# A nanobody against the nucleoid-associated protein MuYL_4750

A methionine on a helix of MuYL_4750, a nucleoid-associated protein from Mucilaginibacter, offers a flexible, nonpolar side chain on which the starting nanobody's CDR1 and CDR3 loops converge.

Target sequence, possibly a single domain: MFDKLMQAQQMAGAMKQKLDAITVTGTAEGGKITVTANASKVIQSVTIDEGFLKEADKEQLEELMVIAINKAMTQADTASQSEMAAVTKDMFGGMGGLF

Starting nanobody: QVQLVESGGGLVQAGGSLRLSCAASGNTDNVLLSGWYRQTPGSQRELVATIAAVNYGSAGNTNYVDSVKGRFTISGDNAKNTVYLQMSSLKPEDTAVYYCNLVRFDLDEAVFLDYWGQGTQVTVSS

Structure prediction before any mutation:
Amino acid sequence: MFDKLMQAQQMAGAMKQKLDAITVTGTAEGGKITVTANASKVIQSVTIDEGFLKEADKEQLEELMVIAINKAMTQADTASQSEMAAVTKDMFGGMGGLF
Amino acid sequence: QVQLVESGGGLVQAGGSLRLSCAASGNTDNVLLSGWYRQTPGSQRELVATIAAVNYGSAGNTNYVDSVKGRFTISGDNAKNTVYLQMSSLKPEDTAVYYCNLVRFDLDEAVFLDYWGQGTQVTVSS
């Protein structure tokens, strides 16, 4: 059991790199606000439509930012879950000495 | 840190049923696998059943030791962070302390971590 977990740790760096490389987005206001993140839940960029930025007030932008961020984080969770399912199948298949 | 709390053990007559529960609290992000193990005095802890965490309730994502196939069913509830072991047609040889196990991936440290509960006694009398 302990040996299996230690062997899995050799794959941990590759797993982290894969999650870091998966990009997801969350949008608000029909795409005028776009948040880009990765499956490790790191926000990579925020873009705001120039025309909308000139028209929106501070409170509106703040509210829409929260919406876009939360959508991006939900997408990151979905992507991460897909990768965990794939890794579980490949790395932890079978019974017994997994853990 | 994750805490696992088992419940549902006890004394039951042979042929009876019990349902074990394992509630997880704390950081339950990126759970890959959960399972039940059991141990009798003087023996090593043995695997009983596993379930892939992302597919709780899916029959295709479970695994059992041969001695419990057809009698035990592992399942989970993601909303409650809880894994169950339904035990039926219990035999005296099923008497043991049952332990819950959970494996997750920690994104910050980039490592796999496993966690264990403190165990719940199941005693099956003749």

That methionine is M84. Numbering runs sequentially along each chain, without an antibody scheme. All structures are computed, and each outcome is inferred from how a model rates the interface, with nothing measured. Every variant is made from the best design so far, the parent, and compared with it.

Variant 1. V31P+V103I alters the binder's CDR1, where V31 has no steady contact, and CDR3, where V103 rests on target F99. The prediction is essentially unchanged, and the parent stays. P31 grazes target M84 and I103 grazes L5, apparently too lightly to matter.

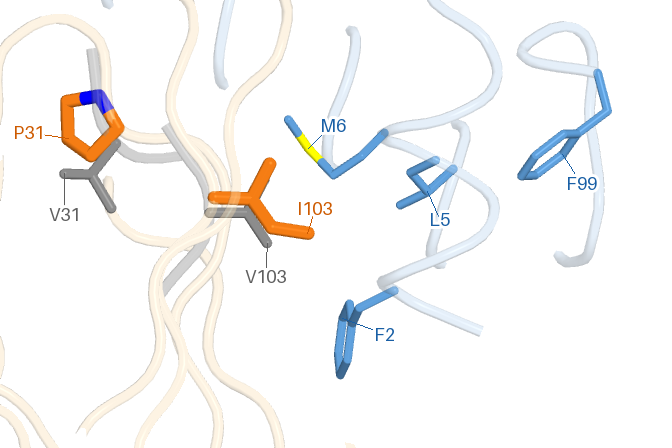
V31P+V103I with target F2, L5, M6 and F99; in close-ups, old side chains are gray, new ones orange and target residues blue. These views use one predicted model apiece and draw its polar contacts as dashes; the text counts only contacts that most of the models share.

Variant 2. V103T+L107F replaces the CDR3 residues that lie against target F99 and S40, respectively. It scores far below the parent, and the model finds no reliable arrangement of the complex. Threonine brings a hydroxyl to a nonpolar contact and phenylalanine adds rigid bulk; either could be responsible.

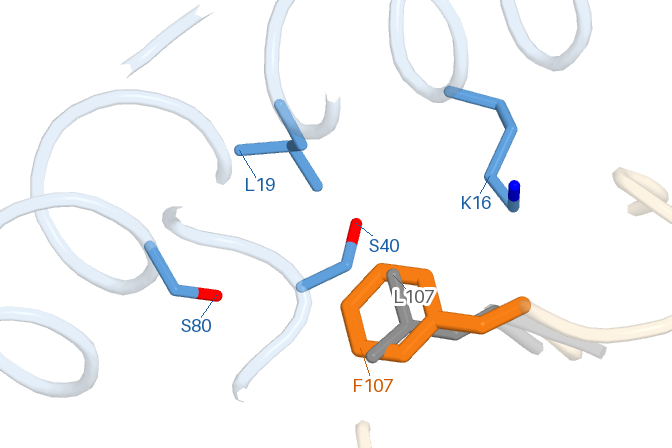
L107F with target K16, L19, S40 and S80.

Variant 3. In L32F+L107I, the outgoing CDR1 leucine touches target M84 and F92, and the CDR3 leucine touches S40. The variant scores level with the parent and is not kept. F32 meets target M84, V87, T88 and M91, while I107 adds K16 and L19. Broader contact does not guarantee a predicted gain.

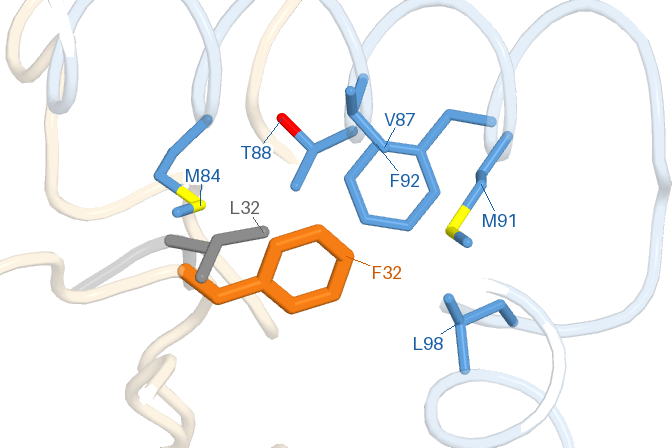
L32F with target M84, V87, T88, M91 and F92.

Variant 4. L32M+F112S changes the same CDR1 leucine along with CDR3's F112, which covers target A8, Q9, A12 and F92 and forms a backbone hydrogen bond to Q9. Predicted affinity is much lower, and the binder's placement becomes uncertain. Small alanines leave room for a ring to lie against a helix, so losing F112 is the likelier cause, though L32M may contribute.

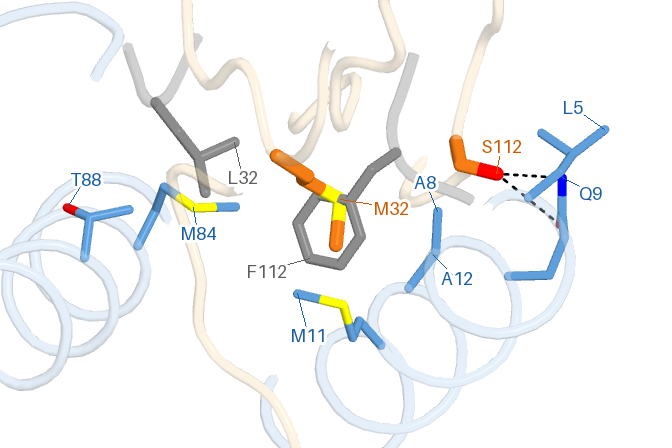
L32M+F112S with target A8, Q9, A12, M84 and T88.

Variant 5. V54I+D114E lengthens CDR2's V54, which sits on target Q81 and A85, and CDR3's D114, which sits on L5. The predicted effect is neutral, so the parent stands. I54 retains A85, E114 skims target M1, L5 and L98, and binder L33 gains target T88. These conservative substitutions seem merely to redistribute contact.

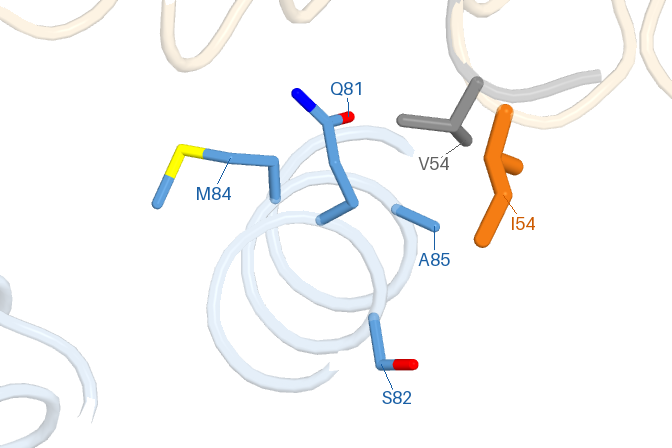
V54I with target Q81, S82, M84 and A85.

Variant 6. F105N+D114G acts on CDR3, where F105 nestles among target A12, M15, K16, L19 and M84, and D114 touches L5. It comes out behind in the prediction, without a dependable pose. A small amide probably suits that largely nonpolar hollow poorly, but glycine could also loosen the loop.

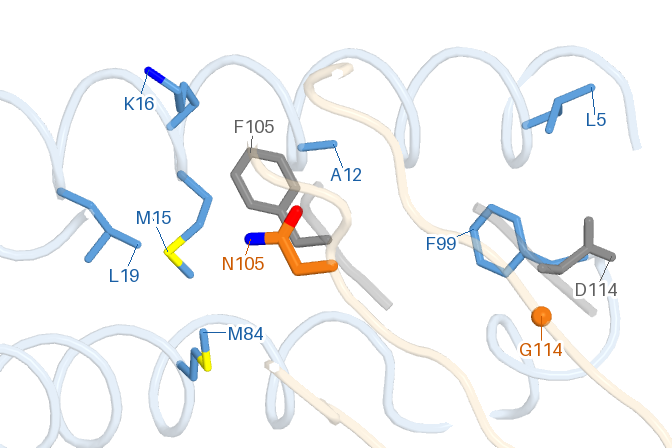
F105N+D114G with target L5, A12, M15, K16, L19 and M84.

Variant 7. V103E+F105L again replaces the ring in that hollow, together with the valine against target F99. The predicted effect is strongly negative, and no trustworthy complex emerges. Glutamate may put a charge in greasy surroundings, and leucine may underfill the hollow; their effects cannot be separated.

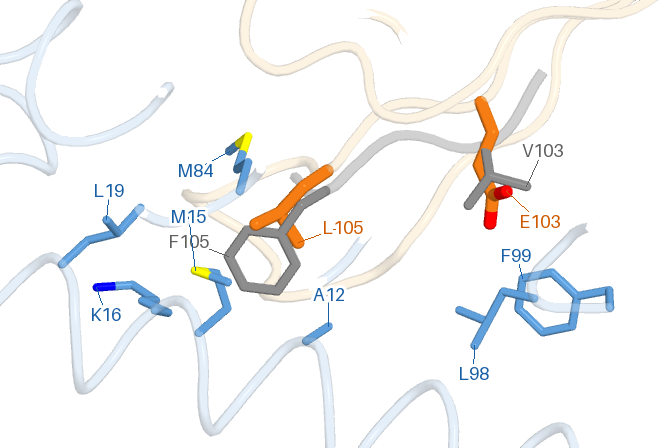
V103E+F105L with target A12, M15, L19, M84 and F99.

Variant 8. V54I+F112V changes the binder's contact with target Q81 and A85 and its ring over A8, Q9, A12 and F92. The variant scores below the parent, with its docking unresolved. Since V54I was tolerated in variant 5, suspicion falls on F112V. Valine is nonpolar but perhaps too short to cover the helix.

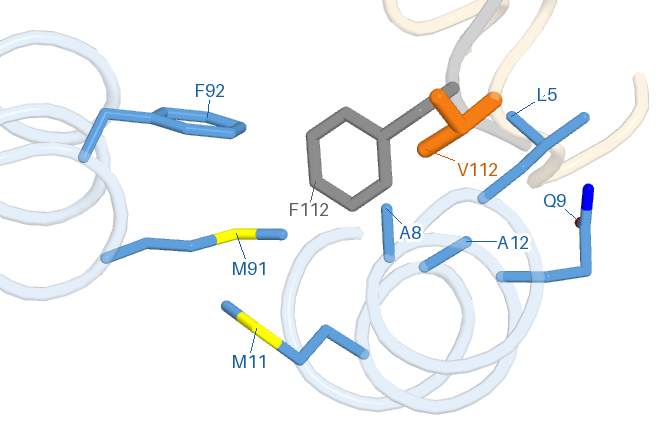
F112V with target A8, Q9, M11, A12 and F92.

Variant 9. V111R replaces a CDR3 valine that only brushes target Q9 and A12. Predicted affinity is higher, and this becomes the parent. Arginine touches the same residues just as lightly, so local contacts do not explain the gain. The effect may be indirect: binder D29 now forms a salt bridge with target K41, and binder L32 a backbone hydrogen bond with target T88.

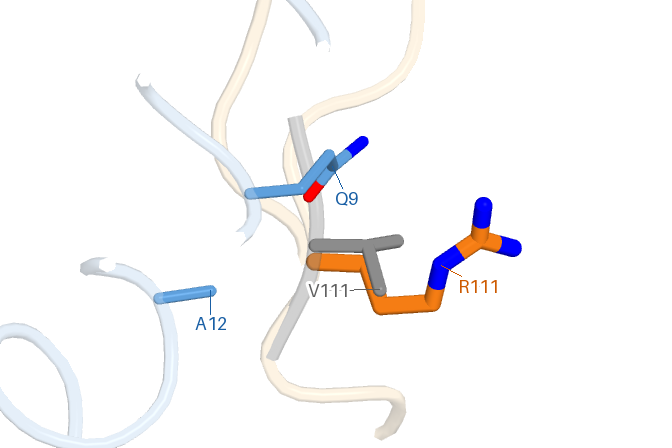
V111R with target Q9 and A12.

Variant 10. L32T+R111Y exchanges that arginine and CDR1's L32, which now lies on target M84, V87 and F92 besides bonding to T88. The predicted effect is negative. Y111 settles on target Q9, but T32 keeps only M84. The salt bridge disappears, as do binder N30's hydrogen bond to target S80 and binder F105's contact with target L19. Threonine may offer too little nonpolar surface, although losing arginine could matter as much.

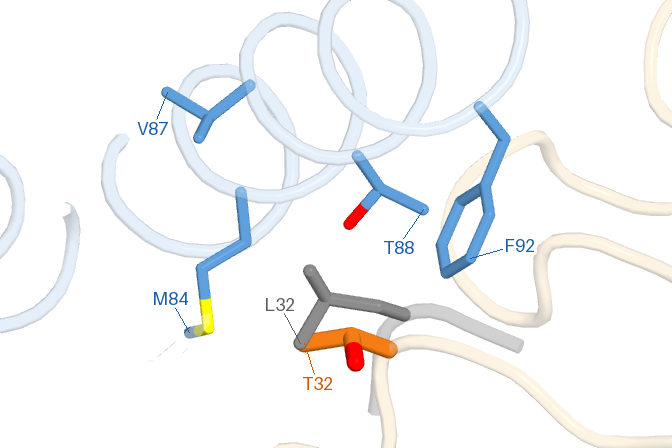
L32T with target M84, V87, T88 and F92.

Variant 11. N30L+F105W replaces CDR1's N30, which hydrogen-bonds to target S80 and touches M84, and the CDR3 phenylalanine in the hollow. It comes out ahead in the prediction and is carried forward. L30 lies along target S80, Q81 and M84, and W105 against A12, M15, K16 and L19. The pose shifts: binder L32 and V54 pack against target T88, and binder A52 against target F92, while the K41 salt bridge and the backbone bond to T88 are lost. Added nonpolar packing plausibly outweighs those losses, though neither substitution is isolated.

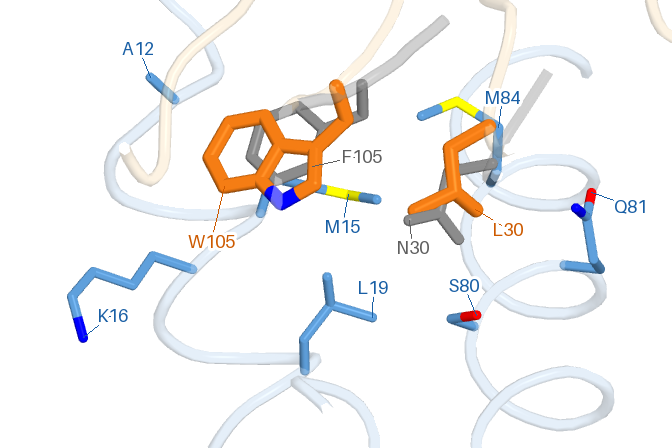
N30L+F105W with target A12, M15, K16, L19, S80, Q81 and M84.

Variant 12. L32F+V103I enlarges binder L32, now among target A8, M84, T88, M91 and F92, and binder V103, in faint contact with target L5 and A8. The variant scores above the parent and replaces it. F32 spans target A8, M11, M84 and T88, and I103 packs against K4 and L5. Target M84 gains binder W105 and loses binder F112. Both substitutions appeared earlier in neutral pairs, so the benefit may depend on their combination or on the shifted pose.

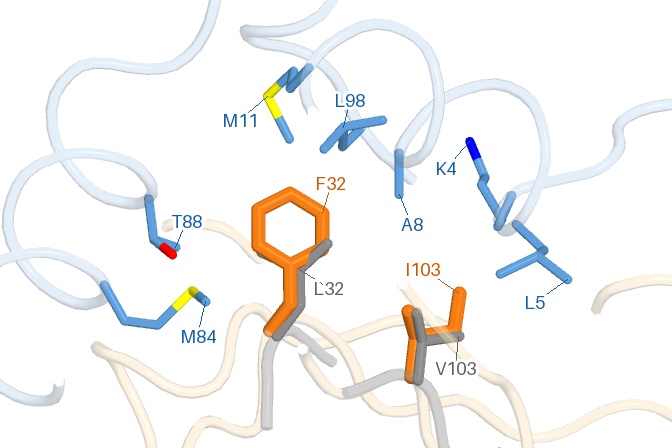
L32F+V103I with target K4, L5, A8, M11, M84 and T88.

Variant 13. A52P+S58P puts prolines in CDR2, where A52 grazes target T88 and S58 has no lasting contact. Predicted affinity holds steady, and neither is retained. P52 reaches target F92, P58 stays clear, and framework N63 hydrogen-bonds to the backbone of target F99. The loop appears to tolerate stiffening without profiting from it.

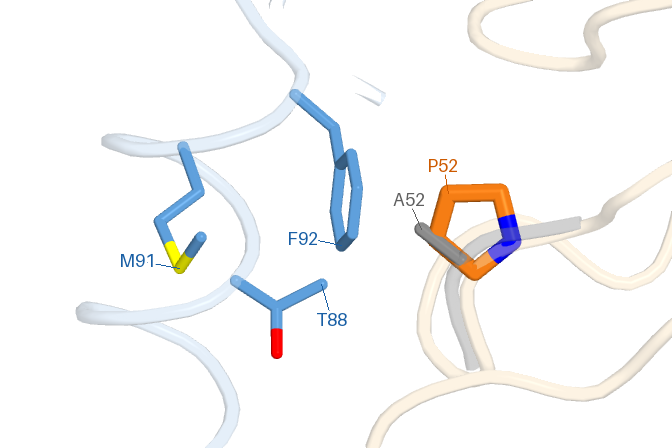
A52P with target T88, M91 and F92.

Variant 14. D29F+A53G replaces a CDR1 aspartate close to the like charge of target D77 and a CDR2 alanine with no regular partner. It ties with the parent, which remains. F29 lies on target D77 and Q81, and G53 skims T88, which binder V54 leaves. Any relief from repulsion may be small or offset by that lost packing.

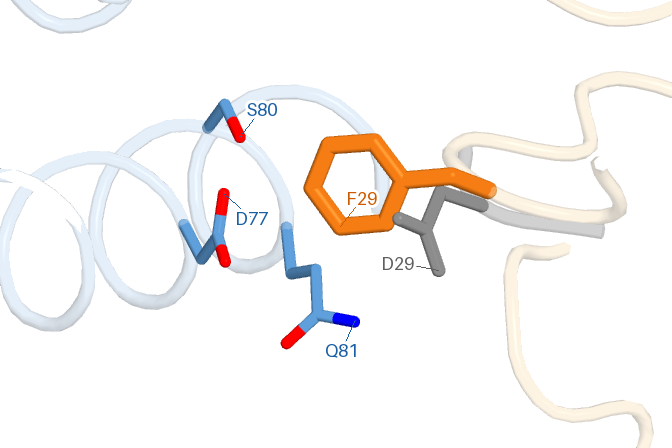
D29F with target D77, S80 and Q81.

Variant 15. F32L+L33Y changes neighbors in CDR1: F32, on target A8, M11, M84 and T88, and L33, on K4. Predicted affinity is lower. Y33 adds target F99, while L32 holds M84, T88 and M91 but misses A8 and M11. The ring's reach across helices may matter in this pose, though tyrosine could share the blame.

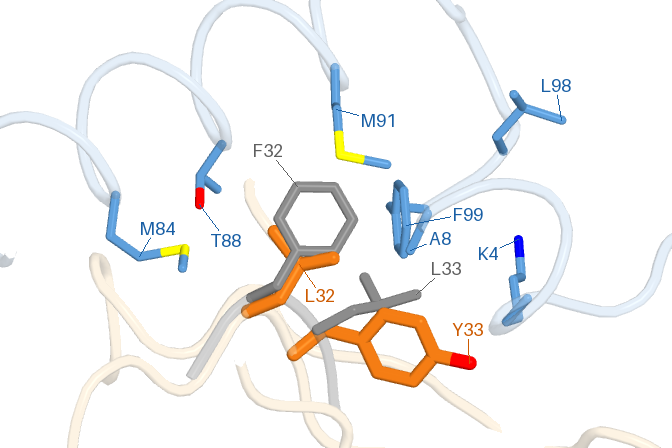
F32L+L33Y with target K4, A8, M84, T88, M91 and F99.

Variant 16. L30S replaces the CDR1 leucine lying along target S80, Q81 and M84. It comes out behind in the prediction. Serine only just reaches M84. Binder A52 gains target T88 as binder V54 loses it, and binder F32 and F112 both lose target M11. This lone substitution suggests that leucine supports packing well beyond its own contacts.

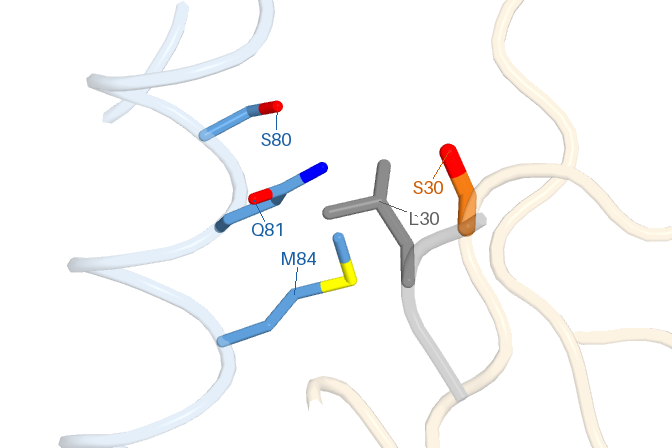
L30S with target S80, Q81 and M84.

Variant 17. V31I+S58P alters CDR1's V31, at the fringe of target M84, and CDR2's S58, which has no steady partner. The predicted effect is negligible, and the parent is kept. I31 still only brushes M84 and P58 gains nothing, as expected of peripheral positions.

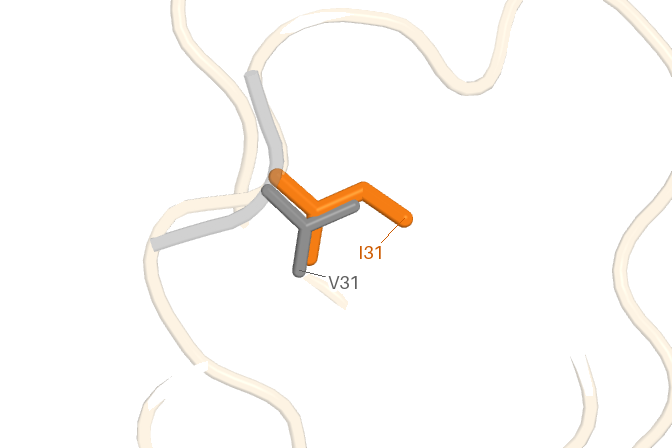
V31I, with no target residue close enough to be drawn.

The best design is variant 12, carrying N30L+L32F+V103I+F105W+V111R. It scores far above the starting nanobody, and its modelled interface is confident.

Final nanobody: QVQLVESGGGLVQAGGSLRLSCAASGNTDLVFLSGWYRQTPGSQRELVATIAAVNYGSAGNTNYVDSVKGRFTISGDNAKNTVYLQMSSLKPEDTAVYYCNLIRWDLDEARFLDYWGQGTQVTVSS

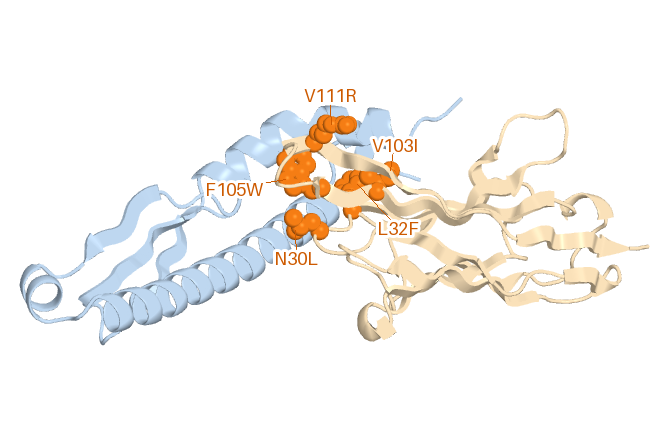
The final complex, with the target pale blue, the binder pale orange and side chains that differ from the start as orange spheres.

The predictions favor large nonpolar side chains laid against this target's helices. In the binder, that means leucine at 30 along target S80, Q81 and M84; phenylalanine at 32 between target M11 and M84; tryptophan at 105 among target A12, M15, K16, L19 and M84; and phenylalanine at 112 over target A8, Q9, M11 and A12. Isoleucine suits binder position 103, beside target K4 and L5, and arginine is favored at 111 for reasons its own contacts leave unclear. Only positions 30 and 111 were varied alone, so the other preferences rest on paired substitutions. The predictions argue against serine at binder position 30, smaller residues in place of the rings at 105 and 112, and polar residues at 32 or 103, while the changes tried at 29, 31 and in CDR2 offer no evident gain.